Client: How does a small protein grip a site that combines an exposed strand edge, needing backbone hydrogen bonds, with greasy helical side chains and scattered charges? My target is an Hsp20/alpha crystallin family protein from a Candidatus Bathyarchaeota archaeon, and I have a 72-residue minibinder.

The target sequence is MSRRWGVVEDVERMMEEMRRLFEEDFRRSRMRAMGCVEPLYNIVEKEDEIRISVDLPGVEKEDIKLTLHEDSLVVEGICKKETPTVRRLAGGRPLYYSVRIPLPTRVEEESARARYSNGILEVVLTKRKRGRRIPVE

The starting binder is SEKSISSMLILEKKSDKTLVVRLMNDQRFLLIAAEPRPDLEVDDYVFVYQQGDKVWVSGEPPGESELKRLPQ

Backbone model:
């Protein structure tokens, strides 16, 4: 072991990333280094519904918090499956997921359906219907 | 038929125009930009929009009005 520049770099990197998190909106990179991750997702807007899929590997269904707001869907998940092995093999494995997903249109809040299987959360939202004016030609 | 948005994580920057990205279900794509993107870095997110045969990429997360502006 000829040098310890890696150790010094790690400490300096951590302090720089903490400063960025406080001063700038680079929270994604900072959060991932600390075990907080924005999950990957997909939004599909269909004629009458919106389907949202969220990748939450390692999360138990009971540890998913799903909140529907007027203009967004907030998804949170905590990886609580804490064996000593999981912690020791952390290697960048996320322990906390959080994302705010904007909704492209208004939805019927009571219509929301969600299922979770194989690490993927699927949410289906029915679009809110509006009255239409019929032009008179 | 429909409009979609996929968030993806940049895993590797092979060049200013070529990115290896991870998407849902641990899938990996090679994204090739029409113009150099020196602004995109490893561990950044990119957002891939699709409607029919049209595909485009943004370094910014979707806004509330992004899908509302897409053609029907």
């Amino acid at each position: 072991m000829s040098r310890r520049w890696g150790v010094v770099e790690d400490v300096e990197r951590m302090m720089e990333e903490m400063r960025r998190l406080f001063e700038e909106d680079f929270r994604r990179s900072r959060m991932r280094a600390m075990g907080c991750v924005e999950p990957l997702y997909n939004i599909v807007e269909k004629e009458d519904e919106i389907r949202i899929s969220v990748d939450l590997p390692g999360v138990e269904k009971e540890d998913i918090k799903l909140t529907l707001h007027e203009d967004s869907l907030v998804v949170e998940g905590i990886c609580k499956k804490e064996t000593p092995t999981v912690r020791r093999l952390a290697g960048g494995r996320p322990l906390y997921y959080s994302v705010r997903i904007p909704l492209p249109t208004r939805v019927e809040e009571e219509s929301a359906r969600a299922r979770y299987s194989n690490g993927i959360l699927e949410v289906v939202l029915t679009k809110r219907k509006r009255g239409r004016r019929i032009p008179v030609e | 038929s429909e409009k979609s948005i996929s968030s993806m994580l940049i895993l590797e920057k092979k060049s200013d125009k070529t990115l290896v990205v991870r998407l849902m279900n641990d899938q990996r794509f090679l994204l090739i930009a029409a113009e150099p993107r020196p602004d995109l870095e490893v561990d950044d997110y990119v957002f891939v929009y699709q409607q029919g045969d049209k595909v485009w990429v943004s370094g910014e997360p979707p806004g509330e009005s992004e899908l509302k502006r897409l053609p029907q």

Consultant: The binder's first strand pairs with target Y41, I43 and E45, while its neighboring strands cover the surface around target L40. All structures here are computed, so every effect on binding is a prediction, not a measurement.

Client: What does M to F at position 24 do?

Consultant: It is predicted to be advantageous. On the binder's second strand, M24 lies against target L40, Y41, N42, S53, V54 and D55. F24 gives up Y41 and V54 but reaches I120, and a flat, rigid ring may cover this patch better than a flexible chain. The binder also resettles, bringing its L40 onto target F22 and its F47 onto target L21. This design becomes the parent sequence.

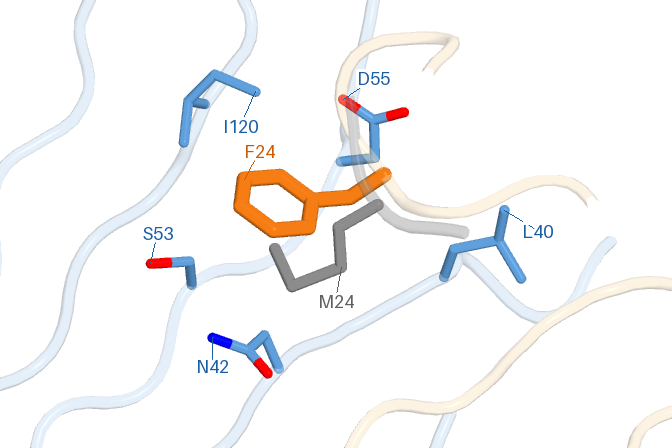
M to F at position 24 near target L40, N42, S53, D55 and I120, with the old binder laid onto the new pose, the old side chain gray, the new one orange and target residues blue. Here and below, any dashes link polar atoms that lie close in one sampled model; some don't hold up in repeat predictions, and the text doesn't count them.

Client: And K to T at position 3?

Consultant: That is expected to reduce affinity sharply. Threonine keeps the first strand's backbone hydrogen bond to target E45 and removes a positive charge near target R13, which sounds helpful. However, the binder moves and loses its new contacts with target F22 and L21. The local chemistry does not explain why.

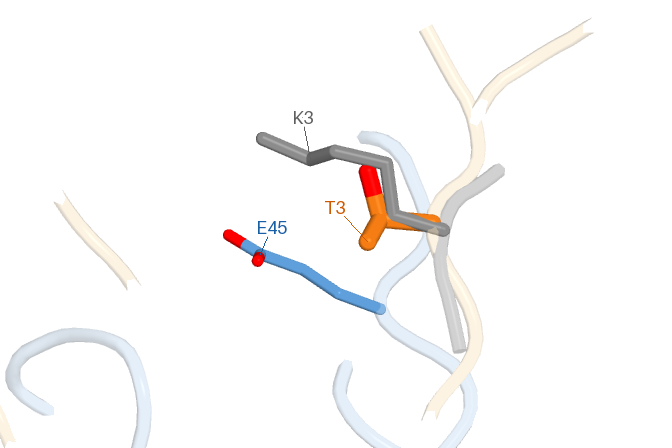
K to T at position 3 beside target E45, with the old binder laid onto the new pose.

Client: Suppose I combine L to F at position 23 with F to Y at position 24?

Consultant: The pair is predicted to be damaging. Binder L23 only grazes target L40, whereas F23 rests on target N42. Y24 keeps the same partners as F24, but the pose changes and the contacts with target F22 and L21 disappear. This design alone cannot separate the swaps.

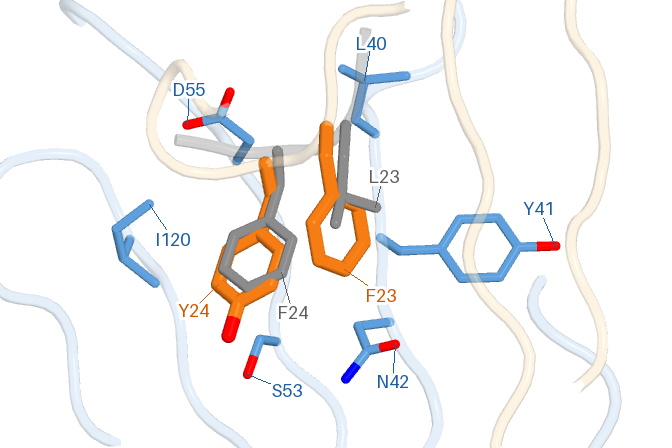
L to F at position 23 and F to Y at position 24, with target L40, N42, S53, D55 and I120.

Client: What about F to D at position 47 with W to F at position 56?

Consultant: Expect a large drop in affinity. On the fourth strand, binder F47 nestles among target L21, F22, D25 and Y41, while D47 merely brushes Y41. On the fifth, W56 covers target M15 and M18, while F56 finds no lasting partner. Both swaps remove hydrophobic contact, and a carboxylate is probably unwelcome near target D25.

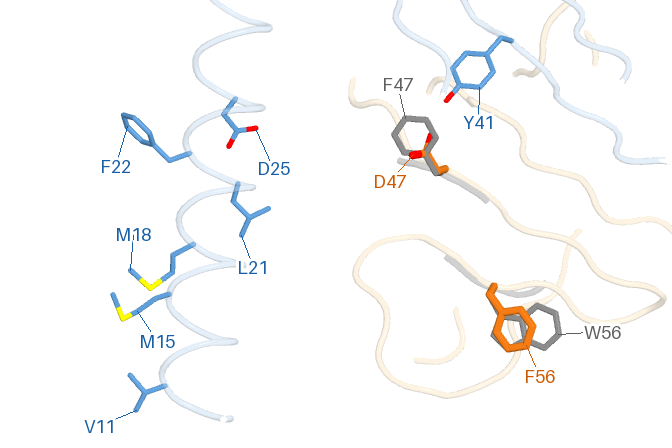
F to D at position 47 and W to F at position 56, with target M15, M18, L21, F22, D25 and Y41.

Client: How does Y to I at position 45 fare?

Consultant: The prediction is strongly damaging. Binder Y45, also on the fourth strand, hydrogen-bonds to the backbone of target E38 and leans on E38 and L40. Isoleucine touches target R28 and E38, but loses the bond and the L40 contact as the binder shifts. The ring's reach and its hydroxyl may both matter.

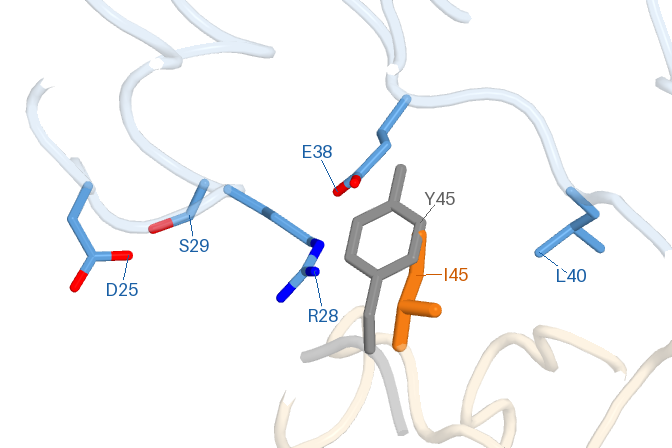
Y to I at position 45, with target R28, E38 and L40.

Client: What happens with I to Q at position 5 and L to V at position 9?

Consultant: Together they are expected to reduce affinity. Both lie on the first strand. Binder Q5 keeps the backbone bond to target I43 and rests against it, but loses isoleucine's contacts with target M14 and L21. V9 still meets target L40. A polar amide in greasy surroundings is a plausible cause, though neither swap is isolated.

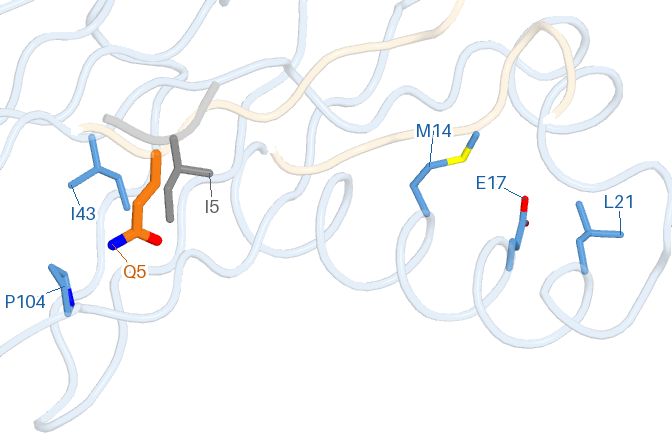
I to Q at position 5, with target M14, L21 and I43.

Client: And S to I at position 4?

Consultant: It is predicted to be very damaging. Either residue on this first strand touches target V44, so the added bulk finds no new partner. The binder shifts, gaining contacts with target E45, I43 and P102 but losing F22 and L21. Perhaps a branched side chain seats the strand differently.

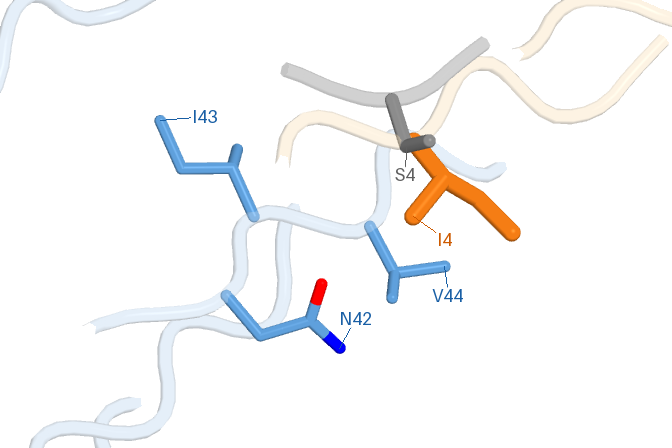
S to I at position 4, with target N42, I43 and V44.

Client: How about E to K at position 2 plus F to I at position 47?

Consultant: Affinity is expected to fall. Binder position 2, in a loop, only skims the target with either charge. I47 retains target L21 but loses F22, D25 and Y41, suggesting that isoleucine cannot fill the ring's space. A new salt bridge between binder K3 and target E45 does not rescue the design.

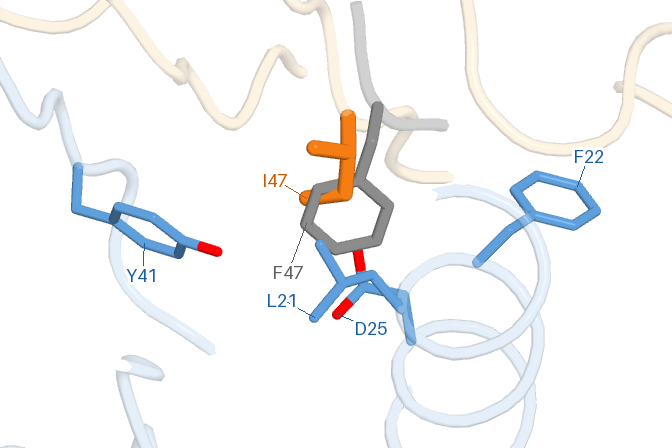
F to I at position 47, with target L21, F22, D25 and Y41.

Client: What does L to F at position 23 do by itself?

Consultant: It is predicted to be damaging. The ring makes only glancing contact with target L40 and N42, and the binder again slips off target F22 and L21. This swap could therefore account for the earlier loss when it accompanies binder Y24.

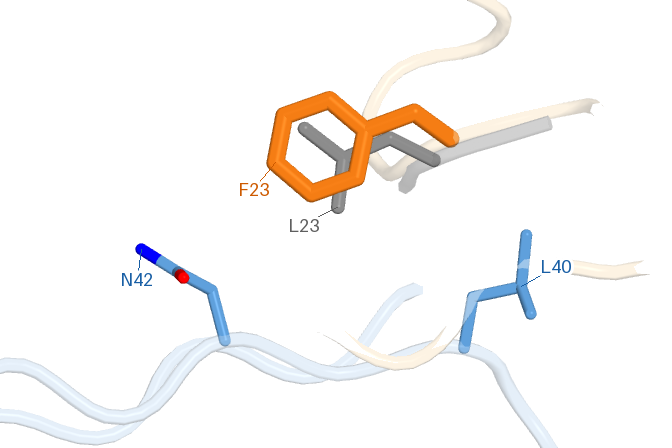
L to F at position 23, with target L40 and N42.

Client: What if I pair I to Q at position 5 with L to F at position 40?

Consultant: That is expected to reduce affinity greatly, and no reliable pose emerges. In the parent sequence, binder I5 touches target M14 and L21, and the binder's loop residue L40 touches target F22. Disturbing both may be too much, but there are no trustworthy new contacts to interpret.

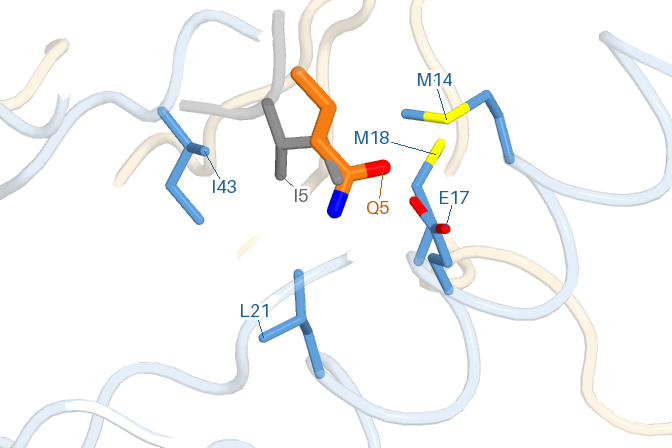
I to Q at position 5 near target M14, L21 and I43, with the variant laid onto the earlier design's pose.

Client: And F to W at position 47?

Consultant: A large loss of affinity is predicted. Tryptophan hydrogen-bonds to target Y41, but gives up phenylalanine's packing against target L21, F22 and D25, and the pose shifts. Taken with the aspartate and isoleucine designs, this suggests a space that suits phenylalanine's particular size and shape.

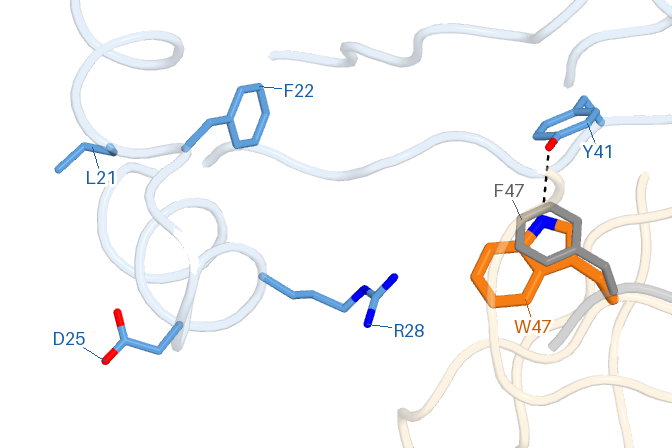
F to W at position 47, with target L21, F22, D25 and Y41.

Client: What comes of D to S at position 39 with D to E at position 44?

Consultant: The combination is predicted to be highly damaging. Binder D39, in a loop, just brushes target F22, and serine loses even that. Position 44, on the fourth strand, has no stable target partner either way. The binder moves off target F22 and L21, but these slim local contacts do not explain so large an effect.

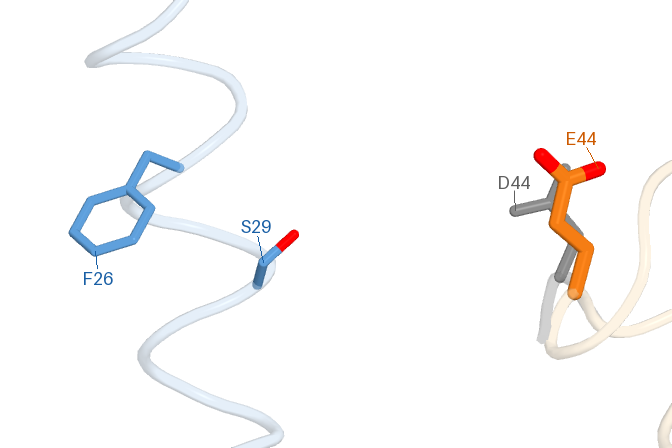
D to E at position 44, with target F26 and S29.

Client: And M to L at position 8 with Y to F at position 45?

Consultant: They are expected to reduce affinity substantially. Binder position 8 hardly reaches target L40 before or after. F45 lies against target R28, E38 and L40 but cannot hydrogen-bond to the E38 backbone, and a new salt bridge from binder D43 to target R32 does not compensate. Since isoleucine also loses that bond, the hydroxyl looks important, although position 8 may contribute.

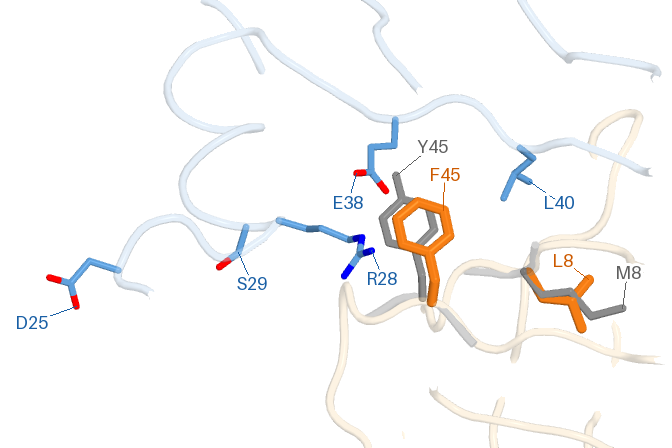
M to L at position 8 and Y to F at position 45, with target R28, E38 and L40.

Client: What about S to A at position 7 and R to F at position 22?

Consultant: This design is predicted to be severely damaging, with no dependable pose. In the parent sequence, binder S7 pairs with target Y41 backbone to backbone and adds a side-chain hydrogen bond, while binder R22 rests on target L40. Alanine lacks the hydroxyl and phenylalanine removes a charge, so either could be responsible.

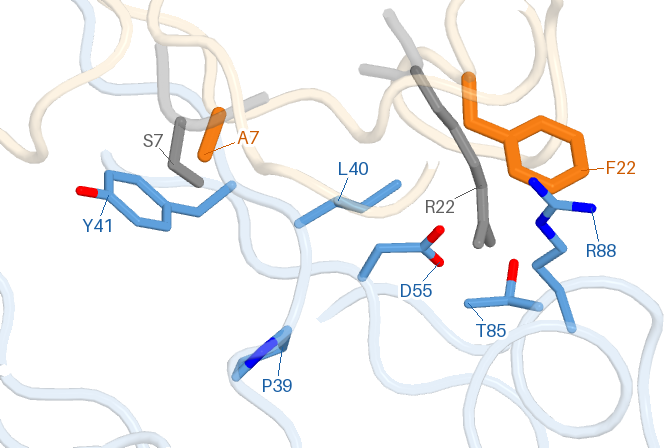
S to A at position 7 and R to F at position 22, with target L40, Y41, D55 and R88.

Client: How does F to W at position 24 compare?

Consultant: It is expected to reduce affinity. Binder W24 keeps target L40, N42, S53 and I120, and trades D55 for Y41. The pose shifts and the contacts with target F22 and L21 go, so the larger ring may be too bulky to preserve the fit.

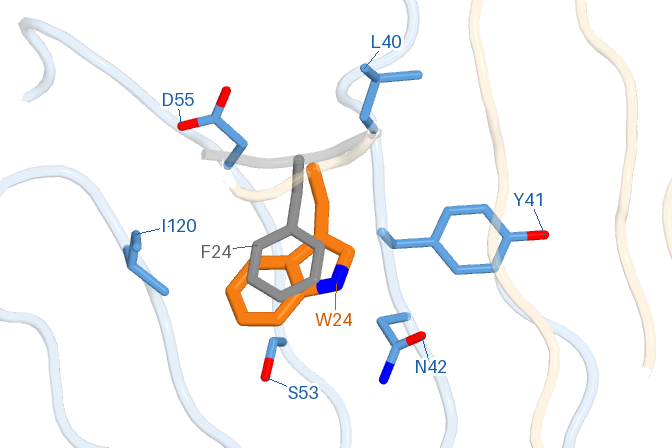
F to W at position 24, with target L40, Y41, N42, S53, D55 and I120.

Client: What about D to E at position 44 with S to N at position 58?

Consultant: This pair is expected to enhance affinity. Binder E44 now reaches target D25, despite their like charges. In a binder loop, N58 keeps serine's contact with target F22 but loses M18. Elsewhere, binder K3 gains packing on target E45, and I5 on target I43 and P104, while contacts with target V44 and Y41 drop away at binder S4 and F47. The benefit may be indirect, and neither swap can be credited alone. Both enter the parent sequence.

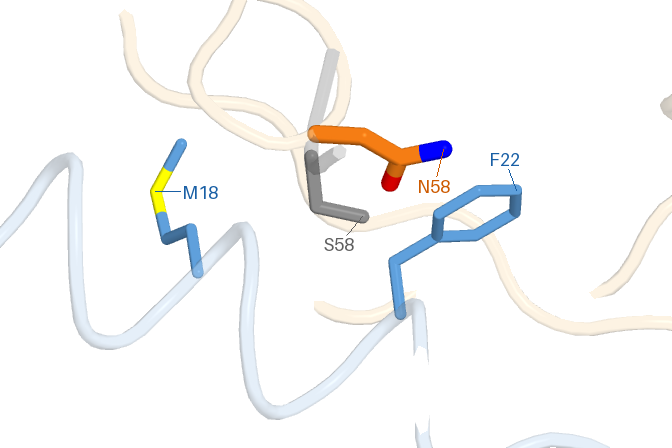
S to N at position 58, with target M18 and F22.

Client: And F to Y at position 24 with K to E at position 68?

Consultant: They are predicted to be tolerated, with essentially no change. Binder Y24 keeps target N42, S53, D55 and I120 and adds L40, suggesting room for a hydroxyl. Position 68, on the sixth strand, stays clear of the target with either charge. The parent sequence stands.

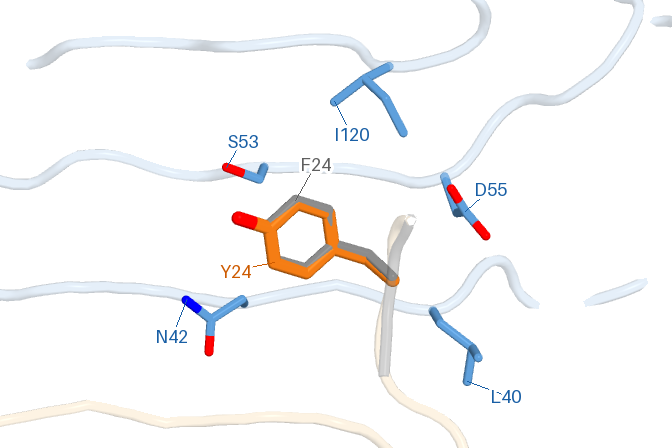
F to Y at position 24, with target L40, N42, S53, D55 and I120.

Client: What does K to T at position 3 do in this background?

Consultant: It is again expected to reduce affinity, though less steeply. Threonine keeps the backbone bond to target E45 but loses lysine's packing there, and binder I5 leaves target P104. Contacts gained with target V44, M18 and Y41 do not offset this. Both backgrounds favor lysine, though the contacts offer no single explanation.

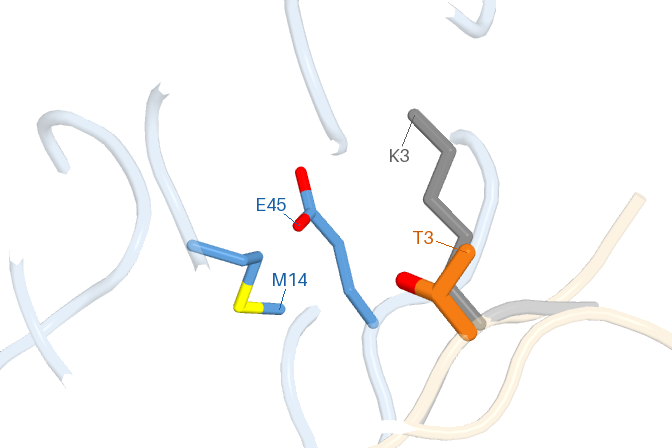
K to T at position 3, with target M14 and E45.

Client: Which design is best overall?

Consultant: The one carrying M to F at position 24, D to E at position 44 and S to N at position 58. It is predicted to bind far better than the start, with a confidently modeled interface.

Its sequence is SEKSISSMLILEKKSDKTLVVRLFNDQRFLLIAAEPRPDLEVDEYVFVYQQGDKVWVNGEPPGESELKRLPQ

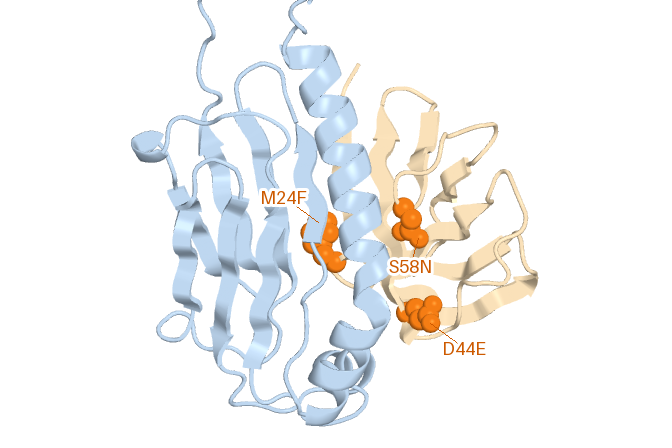
The whole final complex, with the target pale blue, the binder pale orange and side chains that differ from the start as orange spheres.

Client: So what does this target want from a binder?

Consultant: The predictions favor a strand that pairs with target E45, I43 and Y41 through binder K3, I5 and S7. They favor keeping lysine at 3, a small residue at 4 and, less certainly, a hydrophobe at 5 and a hydroxyl at 7. Position 24 suits phenylalanine, or probably tyrosine, over target N42, S53, D55 and I120. Position 45 suits tyrosine, whose hydroxyl can reach the target E38 backbone.

Against the target's helical surface, they favor phenylalanine at binder position 47, supported by L40 on target F22 and W56 on target M15. E44 and N58 are favored only as a pair. They disfavor tryptophan at 24 or 47, phenylalanine at 23 and branched replacements at 3, 4 or 45. Many weaker designs pull away from target L21 and F22, so preserving that hydrophobic contact appears more valuable than adding stray contacts elsewhere.